Designing a minibinder against a putative pterin-4-alpha-carbinolamine dehydratase

The target, from Hyphomicrobiales: MFRGIFRTYGSPGKRVNLKPSPGSIESQFVKETNMSERLSREARSAAVNELSGWSEVAGREAIARTFTFRDFNEAFGFMARVALVAEKSDHHPEWRNVYRTVEVVLATHDAGGVTERDIKLAEAMNAIARQFGVI

The starting binder, 66 residues long: QDYFVFEYSPSDFEGFSSEERRRRFLMSLIRNGFATYLSLVERGKMSEESKRQFEEYARLLLEALQ

This is the structural model for those sequences.
């Protein structure tokens, strides 16, 4: 039973399988960073060791951290500011918020693992959390 | 004490375009933020300063949605 995938509020009902044909418009829709290479196990471990509060997820190629703020307003402010970074970088977290707690999992679905995009977003999250006094 | 649970995962939207996933990401954050905010306001757990800060964050998210 998988609990590592967060439940979404208002989850979509039916999945649409839209796979472009070879030589189609696929290259025109590729984002500048969506083809980031999956980090080797060694590179991933080294990067995570430098990320305060982050750890590798058991049984999945992903990294995770739980942030706890003083109240909901800080947790929401954190998520709002992270959301703006995610929009600018076109890389979005898996996360779950209950009141003042934000549980985060980062992975790059298209790469089948952890990429530099996940590491950079984790760094941004840590930097934003520090502005709320969360180390 | 019962709080709203907000969750988002890009994998739940694999059949959607990047733009549709983006919209659902921002909309889900906004909707859940307001749900929790209103609950806290009704229970008297939001100072006037906290209300102003929340509204500013919400405004930034709504601008990003456009």
């Amino acid at each position: 039973m998988f609990r590592g995938i967060f439940r979404t509020y208002g989850s979509p009902g039916k999945r649409v399988n839209l796979k472009p044909s070879p030589g189609s418009i696929e290259s025109q829709f590729v984002k500048e960073t969506n083809m980031s290479e999956r980090l080797s196990r060694e590179a991933r471990s080294a990067a995570v060791n430098e990320l305060s509060g982050w750890s590798e997820v058991a049984g999945r190629e992903a990294i995770a951290r739980t942030f706890t703020f003083r109240d909901f307003n800080e947790a929401f402010g954190f998520m709002a500011r992270v959301a703006l970074v995610a929009e600018k970088s076109d890389h979005h977290p898996e996360w779950r918020n209950v009141y003042r707690t934000v549980e985060v999992v980062l992975a790059t679905h298209d790469a089948g693992g952890v990429t530099e995009r996940d590491i950079k977003l984790a760094e941004a999250m840590n930097a934003i959390a520090r502005q709320f006094g969360v180390i | 004490q019962d709080y709203f649970v907000f969750e988002y995962s890009p994998s739940d939207f694999e059949g959607f375009s990047s733009e549709e996933r983006r919209r659902r990401f921002l909309m889900s954050l906004i909707r859940n933020g307001f749900a929790t905010y209103l609950s806290l306001v009704e229970r008297g757990k939001m100072s006037e300063e906290s209300k102003r800060q929340f509204e500013e964050y919400a405004r930034l998210l709504l601008e990003a949605l456009q």

The target's site combines a helical face, including F72, F76, M79, A80 and A83, with a strand running from E94 to V98. The binder lays its own short strand along the target's, with backbone hydrogen bonds from binder F6 to target N97 and from binder Y8 to target W95. The binder's two helices cover the helical face.

Every structure and outcome here is a model's prediction, not a laboratory measurement. All changes are in the binder, and each mutant is built on and compared with the incumbent, the best design so far.

Q: If L61→E is made in the second helix, does predicted binding suffer?

A: Yes, it suffers. L61 lies against target F76 and A80, and glutamate keeps only A80. The binder shifts, bringing its Y57 to target N73 and F132, but a charge probably suits this nonpolar patch less well than leucine. L61 stays.

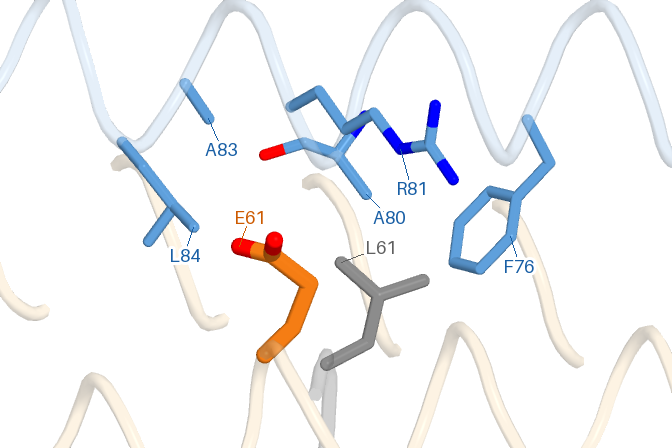
L61→E near target F76, A80 and L84, with the old side chain gray, the new one orange and target residues blue. Here and below, any dashes link polar atoms that lie close in one sampled model; only those that persist from model to model count as bonds in the text.

Q: Is the mutant with G15→W, L40→S, S50→Q and Y57→H a predicted downgrade from the incumbent?

A: Yes, a large one. The new loop tryptophan reaches target L84, E87 and K88, but position 40 lets go of target F72 and Y99, and position 57 of target F76 and G77. Q50 finds no lasting partner. Lost nonpolar cover is a plausible cause, though no single change can be blamed. None is kept.

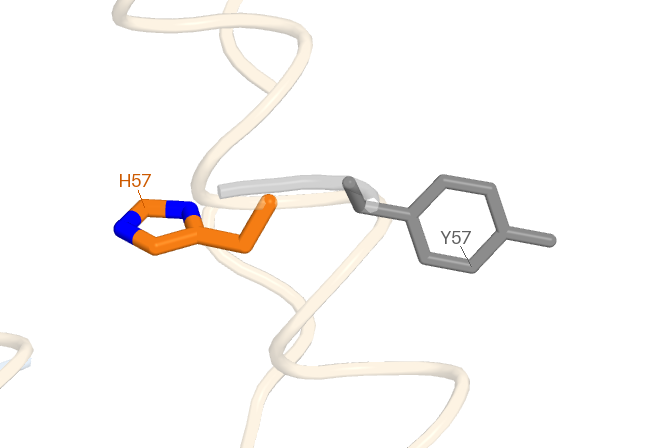
Y57→H, with the old binder laid onto the new pose and no target residue close enough to draw.

Q: How do Y3→E, V5→L, S28→R and F54→Y together affect the modelled bound state?

A: It is strongly destabilised. Position 3 loses target Y99, and position 54 in the second helix keeps target F76 but loses F72. L5 meets target R96 and V98 just as valine does, while R28 stays out of contact. The lost aromatic contacts may matter most. The incumbent stands.

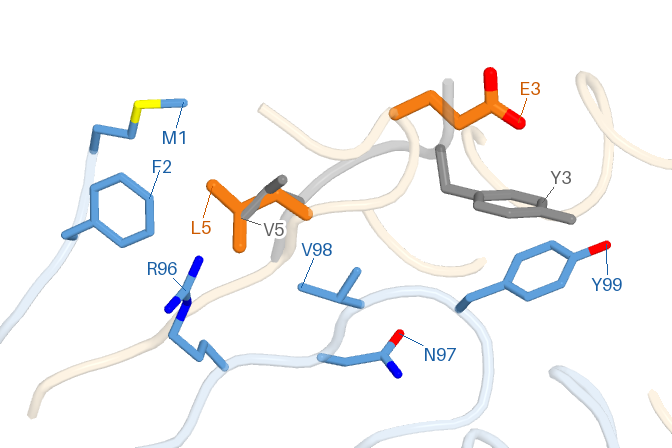
V5→L and Y3→E beside target R96, N97, V98 and Y99.

Q: Does S9→A, in the loop after the binder's strand, hurt predicted binding?

A: No, it holds steady. Serine and alanine both only graze target E94, so the hydroxyl seems to add little. The change is not adopted.

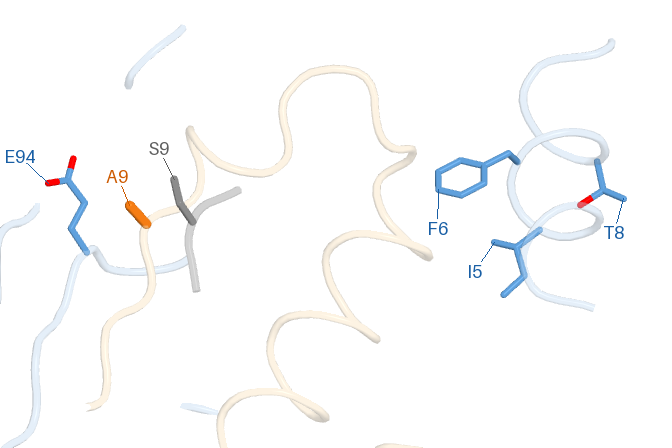
S9→A near target I5, F6, T8 and E94.

Q: Should Y3→R, F25→E, L29→A and L61→F, taken together, count as a predicted downgrade?

A: Yes, a severe one. The model can no longer place the binder reliably, so new contacts cannot be read. In the incumbent's first helix, F25 sits among target A83, A86, H92, P93 and W95, and L29 covers target F76 and M79. Charging one and shortening the other plausibly undermines this core, although the target contacts of Y3 and L61 are also at stake. The mutant is dropped.

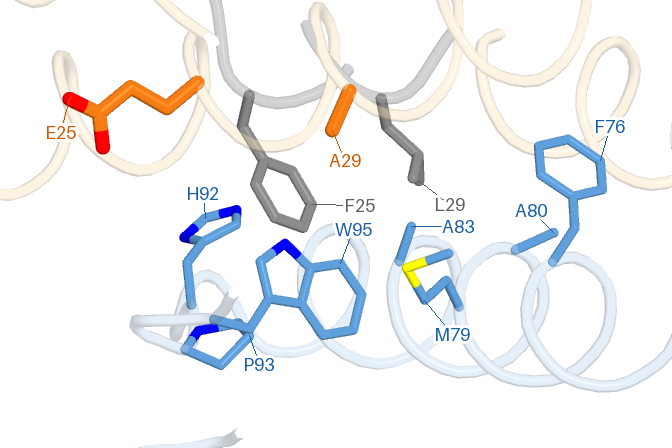
F25→E and L29→A with target F76, M79, A83, H92, P93 and W95.

Q: What does F6→Y, in the binder's strand, do to the modelled bound state?

A: It is stabilised. Tyrosine keeps the ring's contacts with target M79, W95 and N97, along with the backbone bond to N97, and adds a hydrogen bond to W95. That addition may explain the gain, though the binder also moves and its F25 loses target A86. This mutant becomes the incumbent.

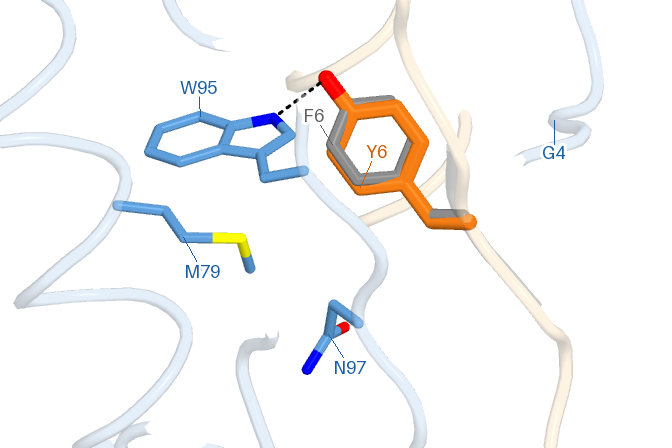
F6→Y among target M79, W95 and N97, with the old binder laid onto the new pose.

Q: If L40→A is made in the first helix, is binding expected to suffer?

A: Yes, badly. Leucine reaches target F72 and Y99, whereas alanine, like the earlier serine, reaches neither. This lone change suggests that those rings need a sizeable nonpolar neighbor. L40 is retained.

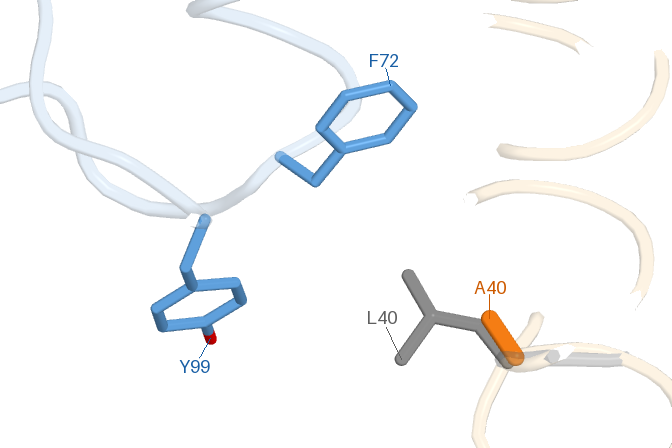
L40→A beside target F72 and Y99.

Q: Is the combination of P10→G, M27→Y, Q53→R and F54→L predicted to be a step down?

A: Yes, a long way down. Glycine gives up proline's contacts with target H92, P93 and E94, and probably loosens the loop. R53 touches target N73 without glutamine's hydrogen bond, L54 loses target F72, and Y27 has no partner. Binder N32 gains a hydrogen bond to target N97, but the set is discarded with its separate effects unresolved.

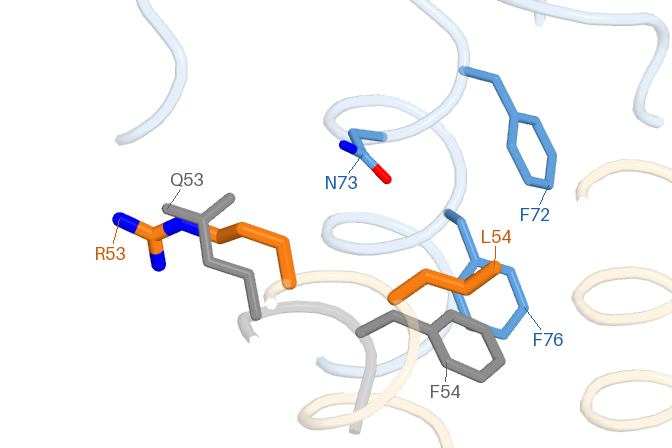
F54→L and Q53→R beside target F72, N73 and F76.

Q: How would you characterise the impact of Q53→N on the predicted complex?

A: It is essentially unaltered. The shorter amide in the second helix loses its hydrogen bond to target N73, while binder S50 moves against that residue. The bond appears dispensable or easily compensated. Q53 remains.

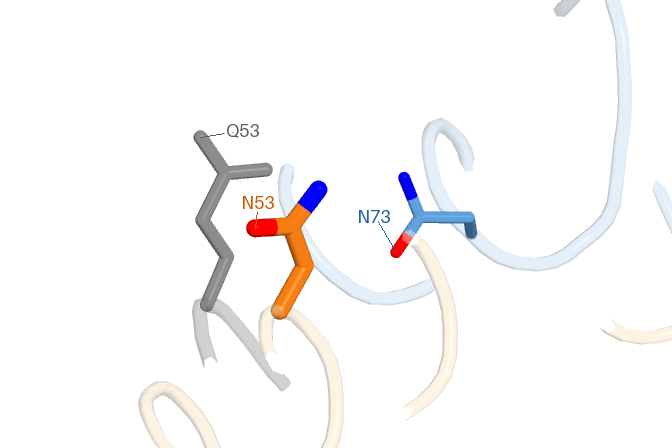
Q53→N beside target N73.

Q: Does predicted binding suffer with F25→Y?

A: Yes, greatly. The ring still meets target A83, H92 and W95 but loses P93. As the binder shifts, its Y6 loses target M79 and the hydrogen bond to W95, and its L40 loses target Y99. The pocket seems to have little tolerance for a hydroxyl, so F25 stays.

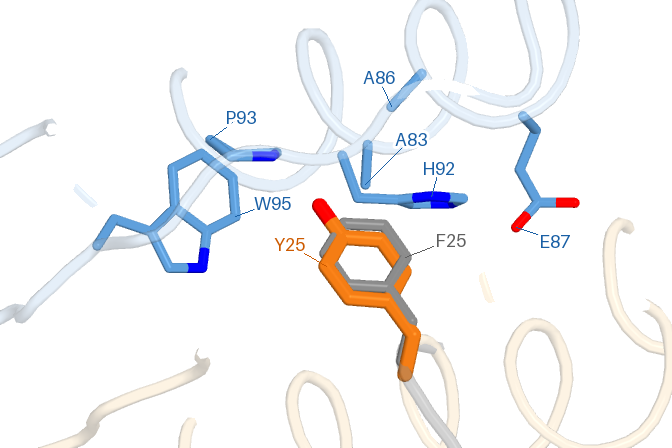
F25→Y among target A83, H92, P93 and W95, with the old binder laid onto the new pose.

Q: Does the mutant carrying Y3→F, L29→K, N32→I and L60→F rank as a predicted downgrade?

A: Yes, a major one, with no dependable placement on the target. Lysine brings a charge where L29 covers target F76 and M79, which makes it a reasonable suspect. However, the changes at Y3, next to target Y99, and at the more peripheral N32 and L60 are not tested apart. The incumbent holds.

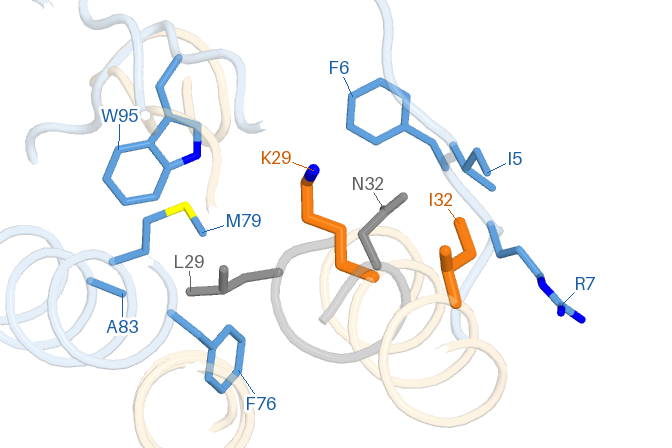
L29→K and N32→I near target F76, M79, A83 and W95, with the mutant laid onto the earlier design's pose.

Q: What is the combined effect of E7→W, S9→H, F25→W and Q66→L on the modelled bound state?

A: It is heavily destabilised. W7 touches target W95 and R96 but cannot form glutamate's salt bridge to R96. H9 gains a hydrogen bond to target E94, and L66 is out of contact. W25 loses target P93, and binder Y6 pulls away from target M79 and W95. The resemblance to F25→Y suggests crowding at position 25, without proving it. Nothing carries forward.

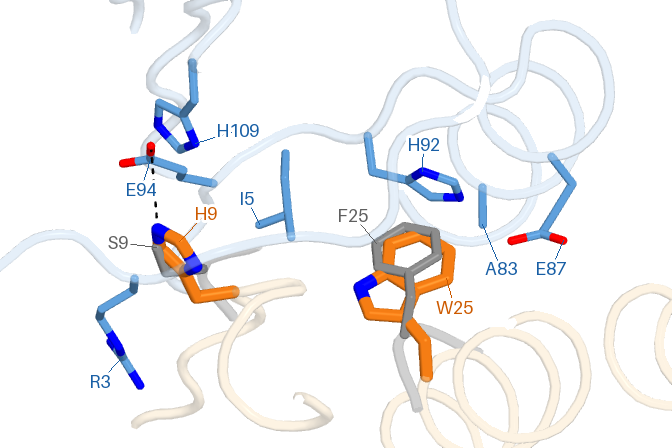
F25→W and S9→H near target A83, E87, H92 and E94.

Q: If Y8→F is made in the binder's strand, does predicted binding weaken?

A: No, it stays about level. The hydrogen bond to target W95 comes from the backbone and survives removal of the hydroxyl. Elsewhere, binder S18 gains a hydrogen bond to target D90 and binder L26 loses target E87. Y8 is kept.

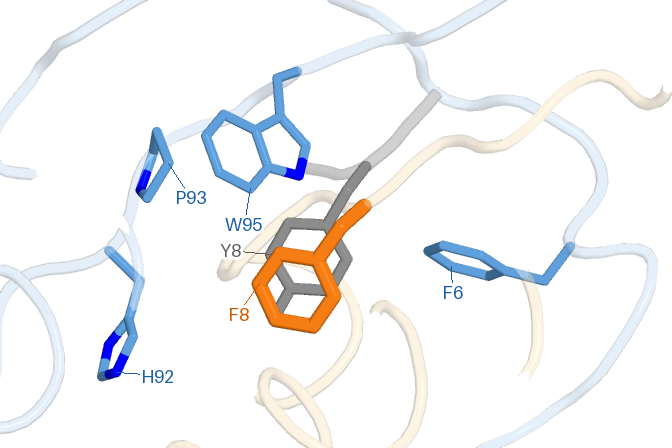
Y8→F near target H92, P93 and W95.

Q: Should F25→I be considered a downgrade in the predictions?

A: Yes, a steep one. Isoleucine keeps target H92 but loses A83, P93 and W95. Being nonpolar is evidently not enough: the pocket seems to need the reach and flat shape of a phenyl ring. F25 stays.

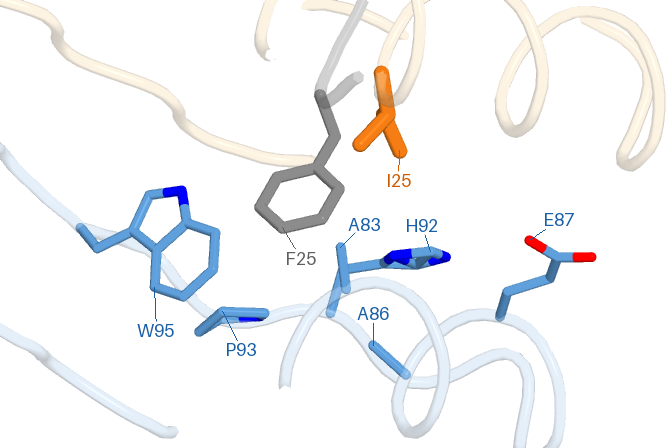
F25→I among target A83, H92, P93 and W95.

Q: How does the modelled bound state respond to E14→A, S18→R, T36→N and S50→Q?

A: It is stabilised. In the first helix, R18 forms a salt bridge to target D90 where serine has no steady partner, and binder R21 joins it. Q50 hydrogen-bonds to target D71 and makes a backbone-mediated bond with N73. N36 keeps threonine's contact with target F72, while A14 gives up target H109.

The binder resettles, losing the hydrogen bond from its Y6 to target W95 and the salt bridge from its R22 to target E87. The new polar links may outweigh these losses, but no change earns sole credit, and Q50 makes no such bonds in the earlier mutant containing it. All four changes enter the incumbent.

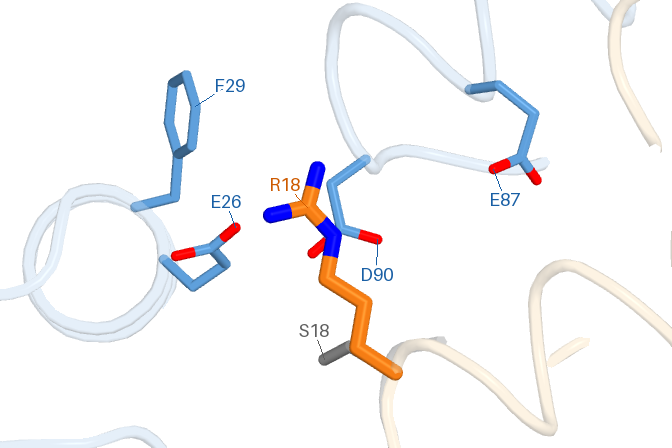
S18→R near target E87 and D90, with the old binder laid onto the new pose.

Q: Would D2→R, Y8→D, S17→G and R18→L together harm predicted binding?

A: Yes, severely. L18 still touches target D90 but cannot pair with its charge, and binder E7 loses its salt bridge to target R96. D8 keeps the backbone bond to target W95, while R2 and G17 make no lasting contact. Lost charge pairing may contribute, and the return of binder Y6's hydrogen bond does not rescue the mutant. It is set aside.

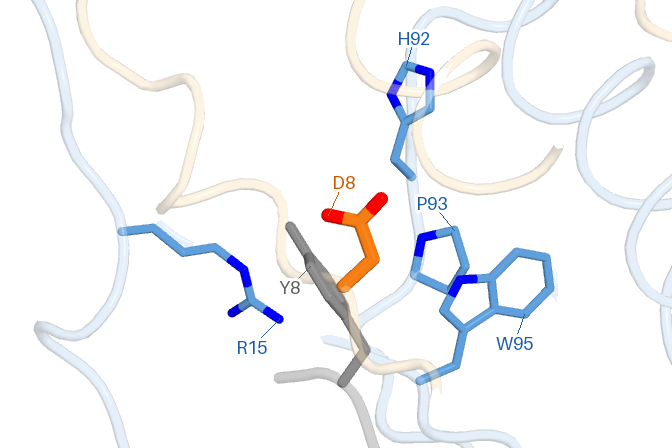
Y8→D near target R15, H92, P93 and W95.

Q: Is the mutant with R18→K, R31→M, N36→F and Q53→Y a predicted step backward?

A: Yes, a large one. K18 keeps the salt bridge to target D90 but lies less snugly against it, and binder R21 loses its own bridge. F36 adds target Y99 to its contact with F72, M31 makes no contact, and Y53 only brushes target N73. These mixed differences do not clearly explain so large a fall. The incumbent is unchanged.

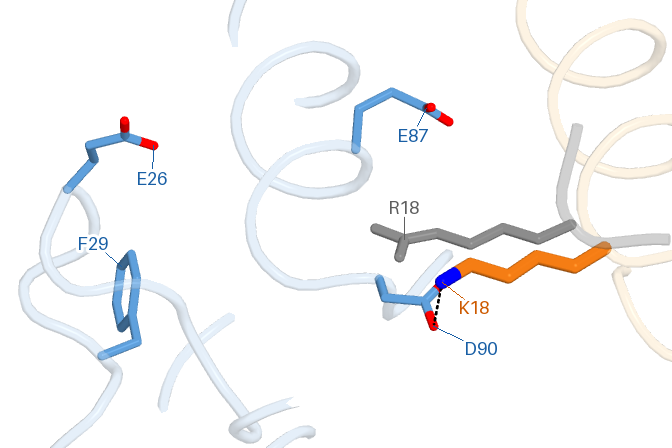
R18→K near target E87 and D90.

Q: What impact does the reversal Y6→F have on the computed bound state?

A: It is essentially unaltered. Both rings contact target M79, W95 and N97, with the same backbone bond. This incumbent already lacks the tyrosine's hydrogen bond to W95, which may be why the hydroxyl no longer matters. Y6 stays.

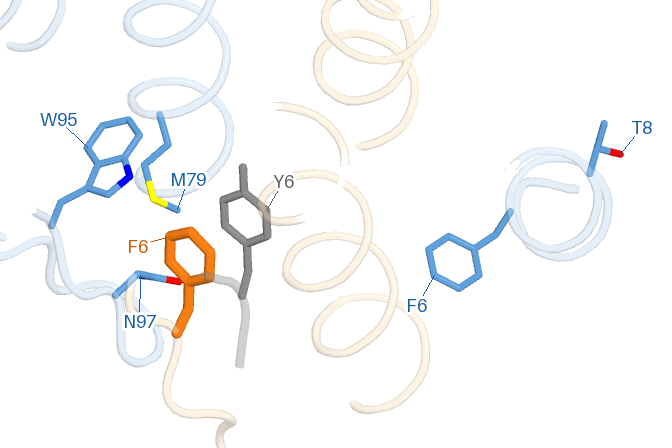
Y6→F among target M79, W95 and N97.

Q: If D12→P is made in the binder's loop, does predicted binding suffer?

A: No, it holds steady. Aspartate only skims target R7, and proline has no stable partner. Binder P10 loses target P93 at little apparent cost. The change is not taken up.

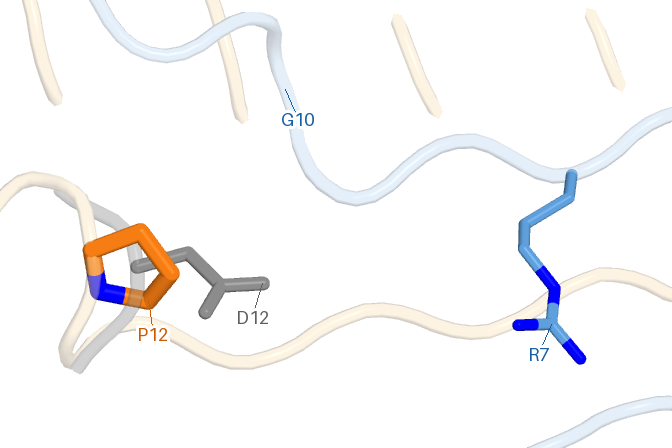
D12→P near target R7 and G10.

The best design overall carries F6→Y, E14→A, S18→R, T36→N and S50→Q. It has a confidently modelled interface and is predicted to bind far better than the start.

Its sequence is: QDYFVYEYSPSDFAGFSREERRRRFLMSLIRNGFANYLSLVERGKMSEEQKRQFEEYARLLLEALQ

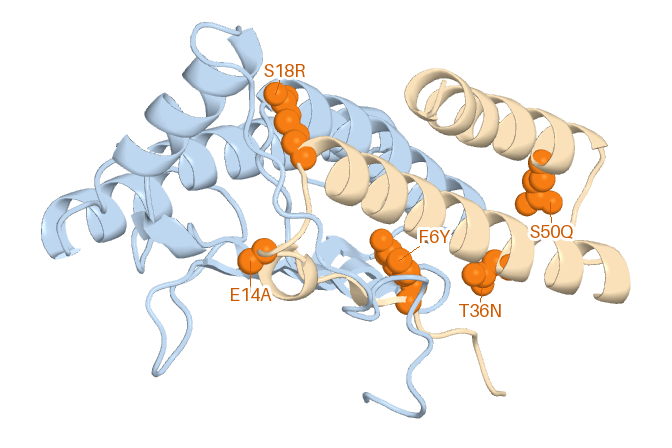
The whole final complex, with the target pale blue, the binder pale orange and side chains that differ from the start as orange spheres.

For this target, the predictions favor a well-fitted nonpolar core beside a paired strand. The clearest needs, each supported by a lone change, are phenylalanine at binder position 25, against target A83, H92, P93 and W95, and leucines at 40 and 61, against target F72 and against F76 and A80. Binder L29, F54 and Y57 add to this surface, though they are tested only in combinations. In the binder's strand, either phenylalanine or tyrosine serves at 6 and 8, with the backbone bonded to target N97 and W95.

Around the core, the predictions favor matched polar partners, on evidence from grouped changes: binder R18 and R21 with target D90, binder E7 with target R96, and binder Q50 with target D71 and N73. Binder positions 9, 12 and 53 tolerate the lone changes tried. The predictions argue against putting charge on the nonpolar face, shortening L40, or swapping F25 for a larger, more polar or branched side chain.